Tuning a minibinder against a plasmid maintenance system killer protein

The target is a bacterial plasmid maintenance system killer protein.

Target sequence: MDGREREKKFPPDILPTTHRKLVMLDAVSSLKSLRVTPGNRLEKLSGNRNGQHSIRINDQYRICFIWDNGNAYDVEIAVYHQTGEIP

Starting binder sequence: MSRKEKILEIVKAFLENRIEDMIDIAEEKGEKRAVEVLRRIFELVEKSKYKANDEERAEKLMKAAVRAHFKDPEEAEEAIRRIRRILERQ

Predicted structure:
Amino acid sequence: MDGREREKKFPPDILPTTHRKLVMLDAVSSLKSLRVTPGNRLEKLSGNRNGQHSIRINDQYRICFIWDNGNAYDVEIAVYHQTGEIP
Amino acid sequence: MSRKEKILEIVKAFLENRIEDMIDIAEEKGEKRAVEVLRRIFELVEKSKYKANDEERAEKLMKAAVRAHFKDPEEAEEAIRRIRRILERQ
């Protein structure tokens, strides 16, 4: 291995799901609305991502964000591990 | 993409999210046949092209989808305002 950091690549099949979840994230004004939706599997993150939240795209990917005063910030897609860790 | 088409894409997103919620509930209850049916319905919705004759009708559809999604009417109205602001930036 040449030591290069691997480029993050997402399978194209998550893009429609990601888009509709981002539409939802932009529309909501409370975490409560994200939490009562079971498909979101809303989590408050810890460790290296302390202060972030995530909602589910599928079994392998989540949308991570910081929630502040009714808005999501620093939104990114991340890989979800079986242990619940997101690197 | 036209403003009408962007609005209809948002309607589709809300509907798909609602069906996904129904799938998750059915899975938690162990209702395997319901899950299969709901996944088939989700696929049909995902493939569908939503149409409206004009932007006014597309907006009515969007408001209906948003109002059906939120339990709190005040949050539904705030979501509609947020969606309008997003559409104005585009």

All structures and binding outcomes here are predicted by a model rather than measured.

1. What happens when the binder's fourth helix takes E to K at position 75 and I to S at position 86? E75 hydrogen-bonds to target S30 and S33, while I86 rests against target D26. Result: Predicted binding is weaker than for the starting design, which remains the running best. K75 only grazes the serines, and S86 has no lasting target contact. Either loss could be responsible.

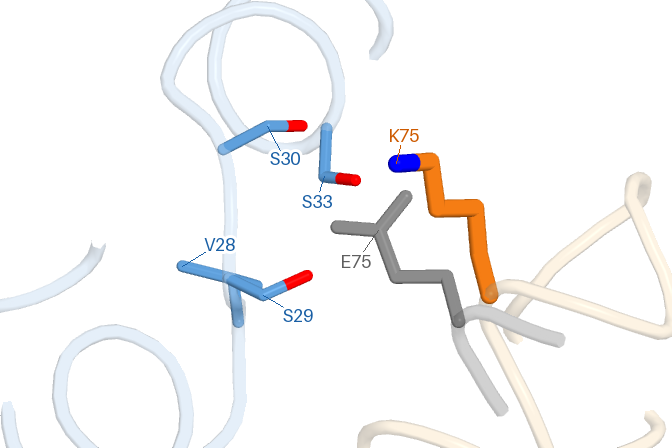
E to K at position 75 near target S30 and S33, with the old side chain gray, the new one orange and target residues blue. Dashes in these pictures mark polar contacts in a single prediction; the text follows the consensus of the predictions, so the two can differ.

2. How does the first helix respond to E to Y at position 16 and N to V at position 17? E16 forms a salt bridge with target R20, while N17 hydrogen-bonds to that arginine and touches target M24. Result: The pair is predicted to diminish binding. Both new side chains still lie against R20, but their polar bonds to it are gone, which may explain the decline without singling out either mutation.

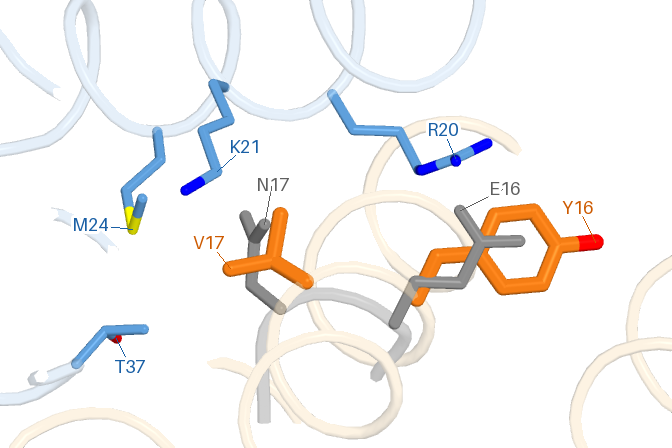
E to Y at position 16 and N to V at position 17, with target R20, K21 and M24.

3. What about D to E at position 24, also in the first helix? D24 hydrogen-bonds to the backbone of target G39 and forms a salt bridge with target R41. Result: Predicted binding is much stronger, and this candidate becomes the running best. E24 keeps the salt bridge and lies against both P38 and G39, while binder D21 takes over the backbone bond. The extra methylene probably lets the acid fit this target loop better.

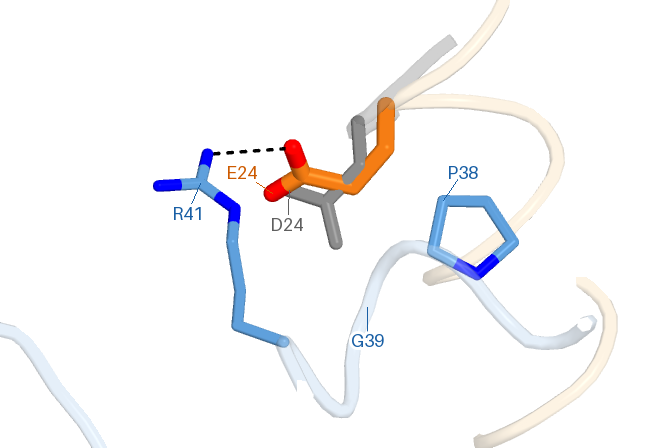
D to E at position 24, beside target P38, G39 and R41.

4. What follows from F to N at position 14 together with R to L at position 82? In the first helix, F14 sits against target M24 and A27. In the fourth, R82 hydrogen-bonds to target N71 and the backbones of V28 and G70. Result: These mutations are predicted to destabilize the complex severely. The binder cannot be placed reliably, so its new contacts are unknown. Losing the ring, the hydrogen bonds or both could be the cause.

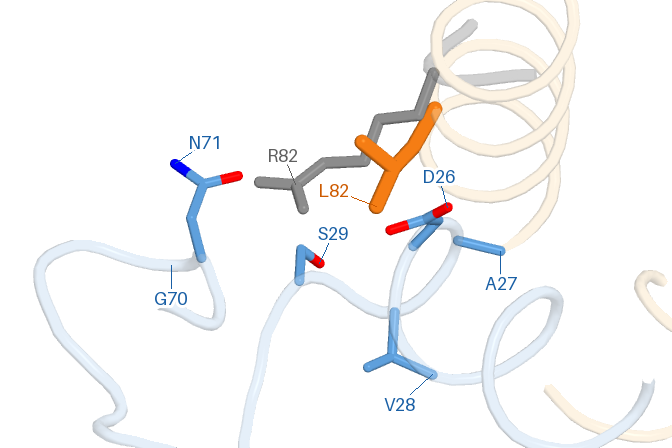
R to L at position 82, overlaid on the earlier design's pose near target V28, G70 and N71.

5. How does N to D at position 17 fare? The binder's asparagine hydrogen-bonds to target R20 and leans on R20 and M24. Result: Predicted binding is far weaker. D17 still touches M24 but leaves R20 for a salt bridge with target K21, and binder E20 loses its own bridge to that lysine. Aspartate adds charge and lacks the amide's hydrogen-bond donor, which likely upsets the local network.

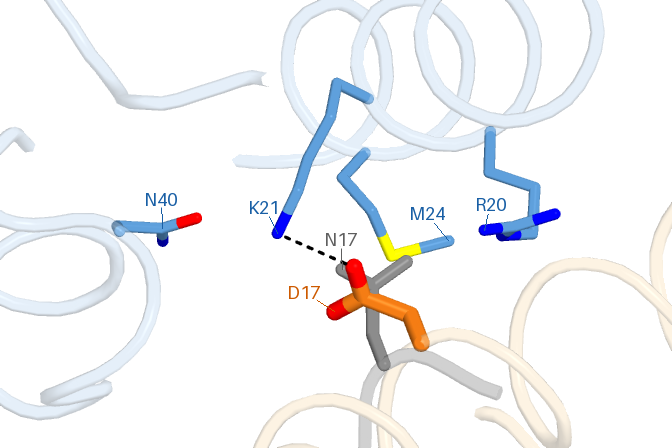
N to D at position 17, among target R20, K21 and M24.

6. What if the fourth helix carries E to Q at position 75 and R to M at position 82? E75 hydrogen-bonds to target S30 and S33, and R82 to target V28, G70 and N71. Result: This candidate is predicted to diminish binding greatly. No trustworthy arrangement of the complex emerges. Methionine cannot reproduce arginine's hydrogen bonds, a plausible cause, though this pair alone cannot apportion blame.

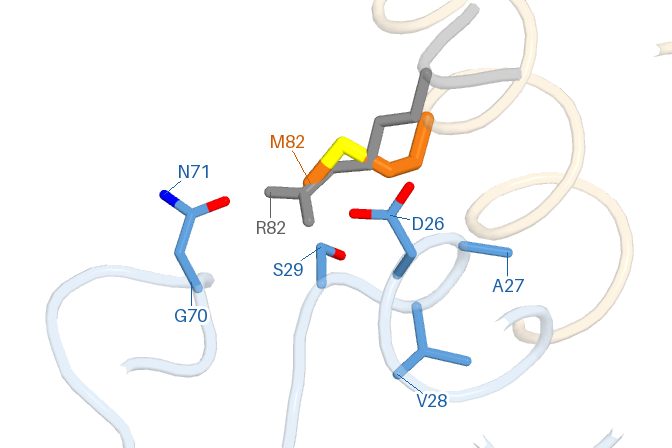
R to M at position 82, with target V28, S29, G70 and N71.

7. What does E to L at position 16 do? The glutamate lies along target R20 and pairs with its charge. Result: The mutation is predicted to boost binding and joins E24 in the running best. L16 keeps the contact without the salt bridge. Arginine has a hydrocarbon stem below its charged tip, and covering that stem may be worth more here than an exposed ion pair.

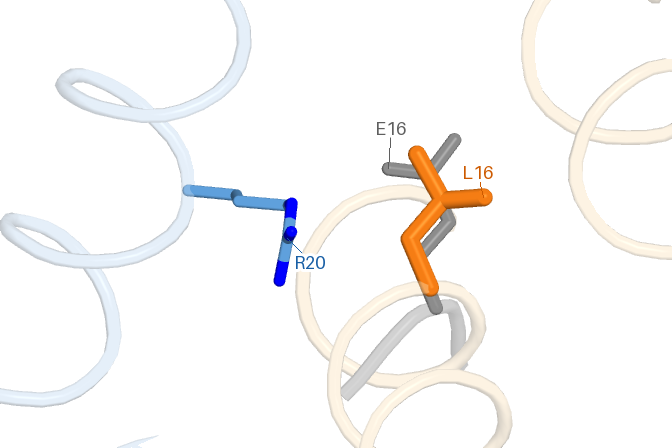
E to L at position 16, next to target R20.

8. What is the effect of R to L at position 82 by itself? In the running best, R82 touches target A27 and S29 and hydrogen-bonds to the backbones of V28 and G70. Result: Predicted binding is much weaker. L82 merely brushes the target from D26 to S29. Leucine is shorter and has no side-chain donors, so arginine's reach to the target backbone appears to be an important anchor.

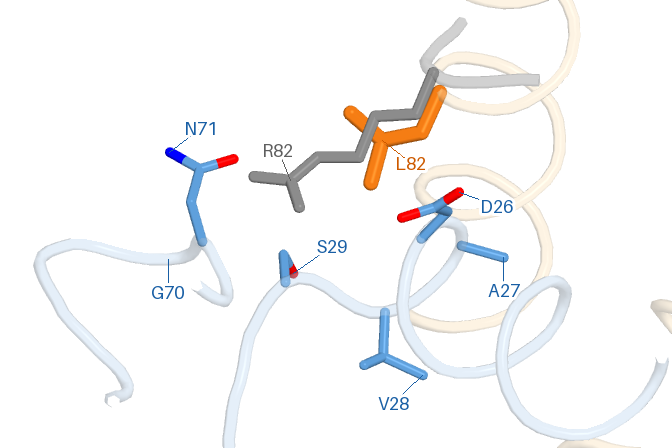
R to L at position 82, facing target A27, V28, S29 and G70.

9. How does D to E at position 21 play out? This first-helix aspartate nestles against target T37 and P38 and hydrogen-bonds to the G39 backbone. Result: The mutation is predicted to destabilize the complex greatly. E21 only skims the loop, the backbone bond disappears, and binder E24 loses touch with P38. With the charge unchanged, the likely problem is a side chain too long for this spot.

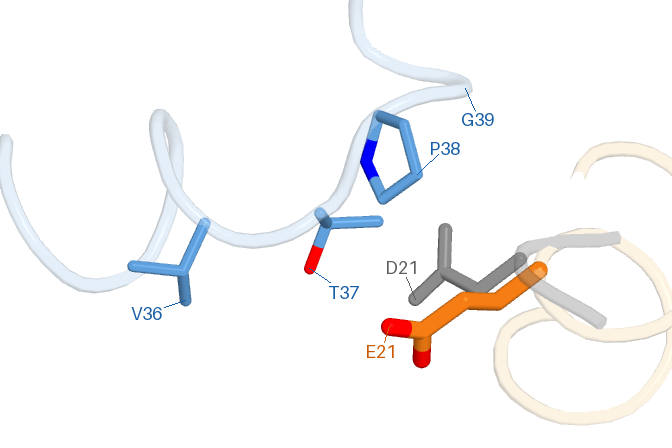
D to E at position 21, alongside target T37, P38 and G39.

10. What comes of E to W at position 24 plus H to F at position 69? E24 touches target P38 and G39 and bridges to R41, while H69, in the third helix, meets target M24. Result: Together they are predicted to stabilize the complex, and both enter the running best. W24 gives up the salt bridge but spreads across target P38, G39, R41 and R56, and F69 reaches T37 as well as M24. Broader packing probably helps, though neither mutation can take sole credit.

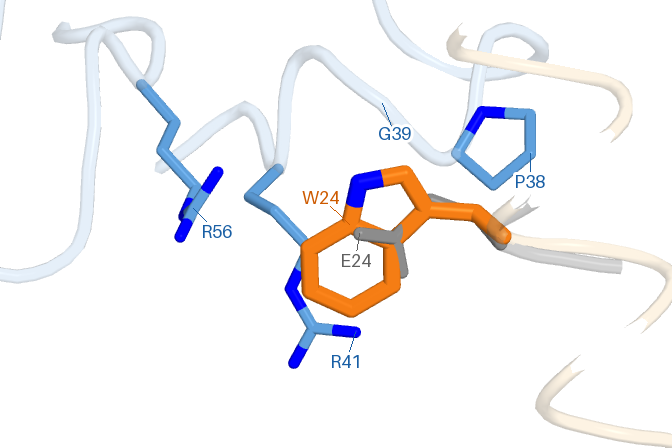
E to W at position 24, with target P38, G39, R41 and R56.

11. Where do E to L at position 28 and I to K at position 86 lead? E28, in the first helix, has only a glancing contact with target R41, and I86 rests on target D26. Result: Predicted binding is about the same, so the running best stands. L28 makes no persistent contact, and K86 forms a salt bridge with D26. That bridge may add little, or be offset by packing lost at binder E20 and D21.

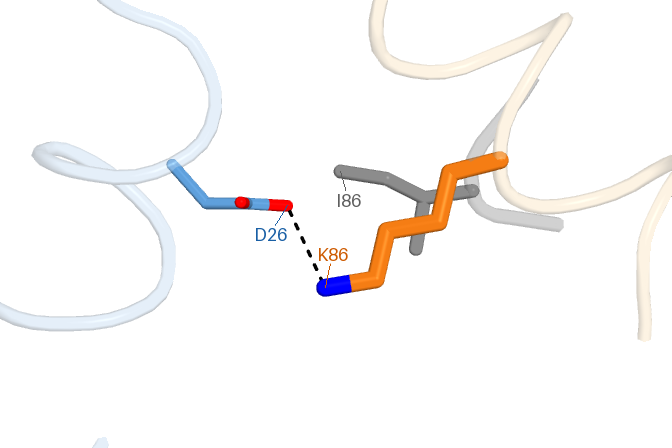
I to K at position 86, beside target D26.

12. What happens with L to D at position 16? The leucine lies against target R20. Result: This is predicted to diminish binding sharply. D16 still touches R20 but forms no salt bridge, and binder E20 loses contact with target G39. The short acid seems to offer neither leucine's nonpolar surface nor glutamate's reach, although the contacts only partly explain so large a drop.

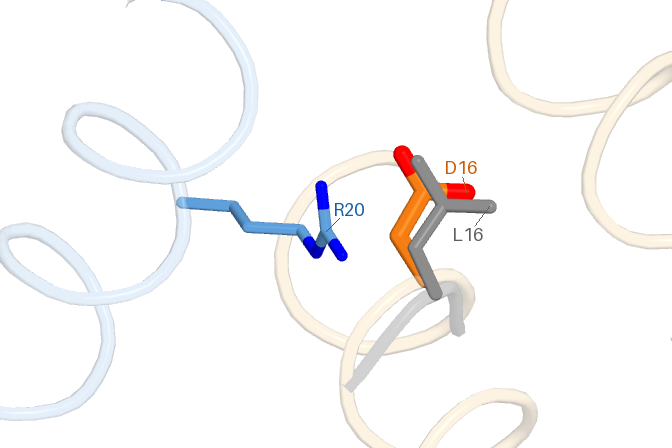
L to D at position 16, next to target R20.

13. How does a candidate with N to M at position 17 and W to E at position 24 compare? N17 hydrogen-bonds to the side chain and backbone of target R20, and W24 covers target P38, G39, R41 and R56. Result: Predicted binding is far weaker. M17 touches target R20 and M24 without hydrogen bonds, while E24 regains the R41 bridge but loses G39 and R56. Both sets of losses may contribute.

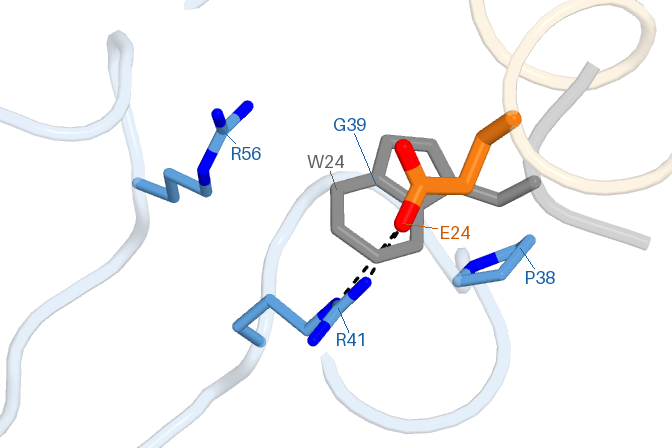
W to E at position 24, near target P38, G39, R41 and R56.

14. What about F to W at position 14? The phenylalanine sits on a nonpolar patch formed by target V23, M24 and A27. Result: The mutation is predicted to destabilize the complex. W14 retains M24 and A27 but loses V23, suggesting that the larger ring fits this face of the target helix less snugly.

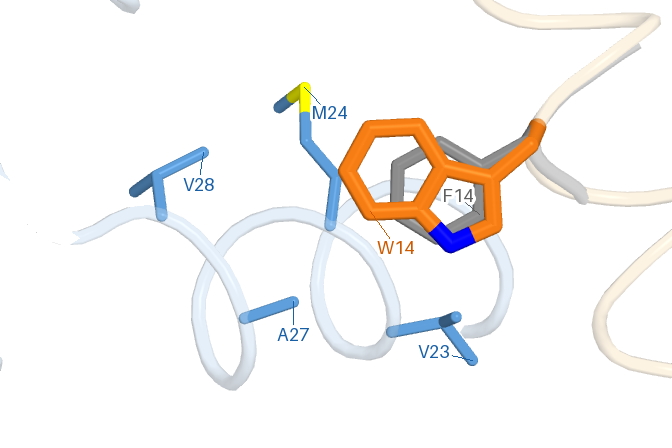
F to W at position 14, with target V23, M24 and A27.

15. What does F to S at position 69 bring? F69 contacts target M24 and T37. Result: Predicted binding is weaker. S69 has no sustained contact with the target, and new backbone hydrogen bonds from binder E75 do not make up the difference. A small polar side chain presumably leaves bare the surface that the ring covers.

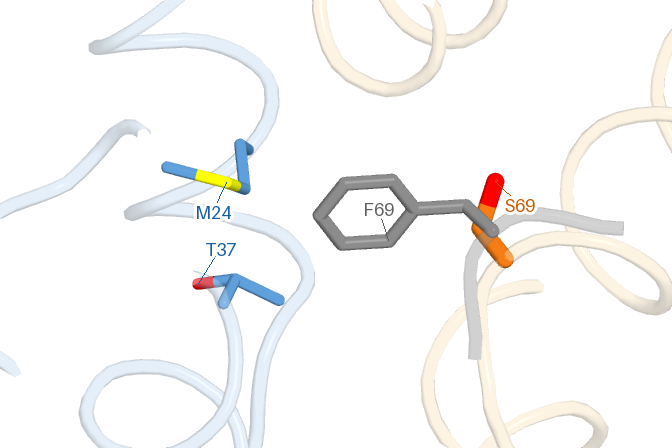
F to S at position 69, near target M24 and T37.

16. How does the complex respond to E to R at position 20? This first-helix glutamate forms salt bridges with target R20 and K21 and touches G39. Result: The mutation is predicted to diminish binding drastically. The model finds no dependable placement from which to read new contacts. Charge reversal probably replaces attraction to the two basic target residues with repulsion.

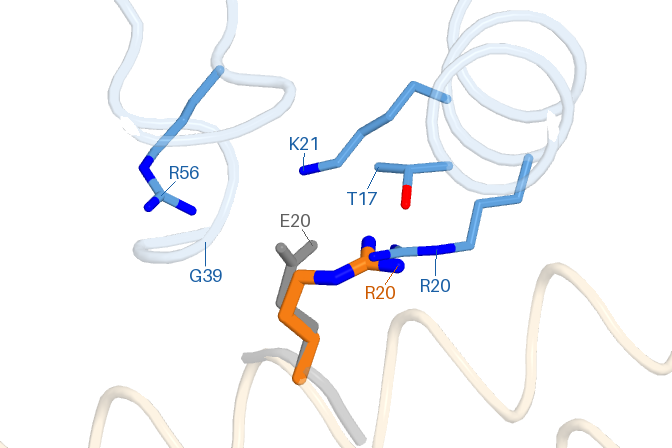
E to R at binder position 20, overlaid on the earlier design's pose near target R20, K21 and G39.

17. What does E to Q at position 75 do alone? E75 hydrogen-bonds to target S30 and S33. Result: Predicted binding is essentially unchanged, and the running best keeps E75. Q75 bonds to the same serines, so the charge seems dispensable. This also points to the loss of binder R82 as the likelier trouble in candidate 6.

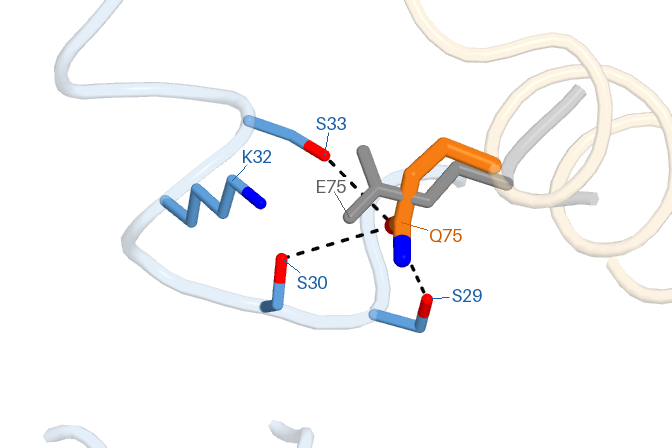
E to Q at position 75, beside target S30 and S33.

18. What follows from N to F at position 17 and K to W at position 71? N17 hydrogen-bonds to target R20 and touches M24, whereas K71, in a binder loop, has no regular target partner. Result: The pair is predicted to destabilize the complex. F17 meets target R20, K21 and M24 without hydrogen bonds, and W71 scarcely reaches target V36. Binder I10, A13 and F14 all lose target V23, so the first helix may shift, though the two mutations' effects cannot be separated.

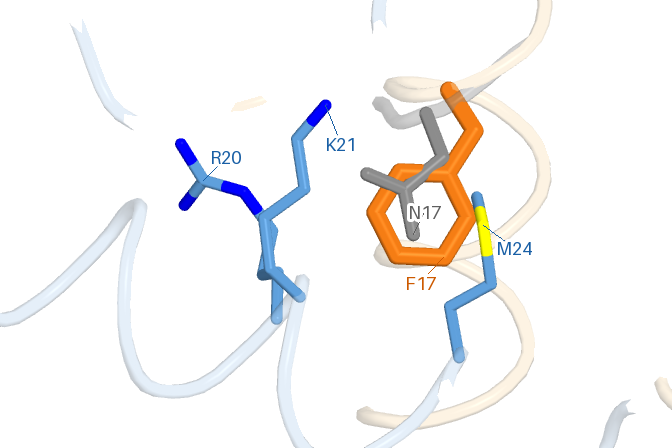
N to F at position 17, among target R20, K21 and M24.

19. How does D to H at position 21 fare? D21 touches target T37 and P38 and hydrogen-bonds to the backbone of G39. Result: Predicted binding is weaker. Of those partners, H21 keeps only P38, and binder I25 loses its contact with that proline. Like glutamate, the ring probably cannot match the geometry of the short aspartate.

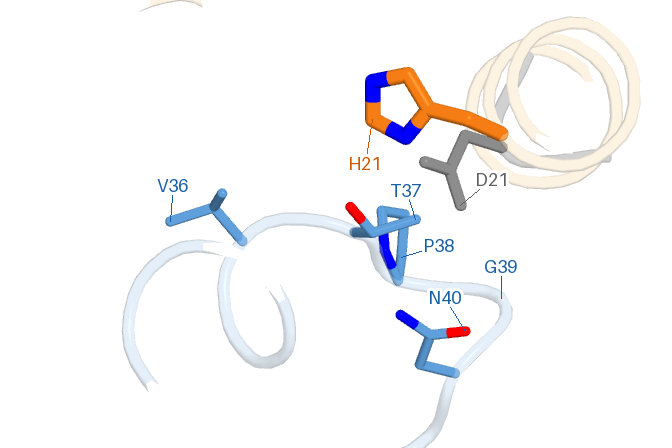
D to H at position 21, alongside target T37, P38 and G39.

The best design overall is candidate 10, with much stronger predicted binding than the start. Its net mutations are E to L at position 16, D to W at position 24 and H to F at position 69.

Final binder sequence: MSRKEKILEIVKAFLLNRIEDMIWIAEEKGEKRAVEVLRRIFELVEKSKYKANDEERAEKLMKAAVRAFFKDPEEAEEAIRRIRRILERQ

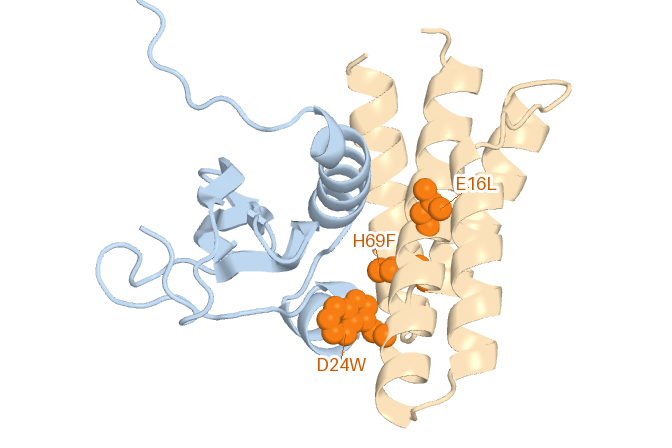
The whole final complex, with the target pale blue, the binder pale orange and side chains that differ from the start as orange spheres.

What does this target want from a binder? Around target R20 and K21, the predictions favor a nonpolar leucine at binder position 16, a neutral, hydrogen-bonding asparagine at 17 and an acid at 20. Along the target stretch from T37 to R41, they favor a short aspartate at 21 that bonds to the backbone. At 24, glutamate does better than aspartate, and the best design uses a broad tryptophan, although its benefit is never tested alone.

Phenylalanines at binder positions 14 and 69 suit the nonpolar surface around target M24. In the fourth helix, the predictions favor arginine at 82 to reach the target backbone, and accept either glutamate or glutamine at 75 opposite the target's serines.

The predictions argue against aspartate at 16 or 17, a positive charge at 20, larger side chains at 14 or 21, serine at 69 and a nonpolar replacement at 82. A new salt bridge does not by itself ensure stronger predicted binding: the side chain's length and shape also have to fit its part of the target.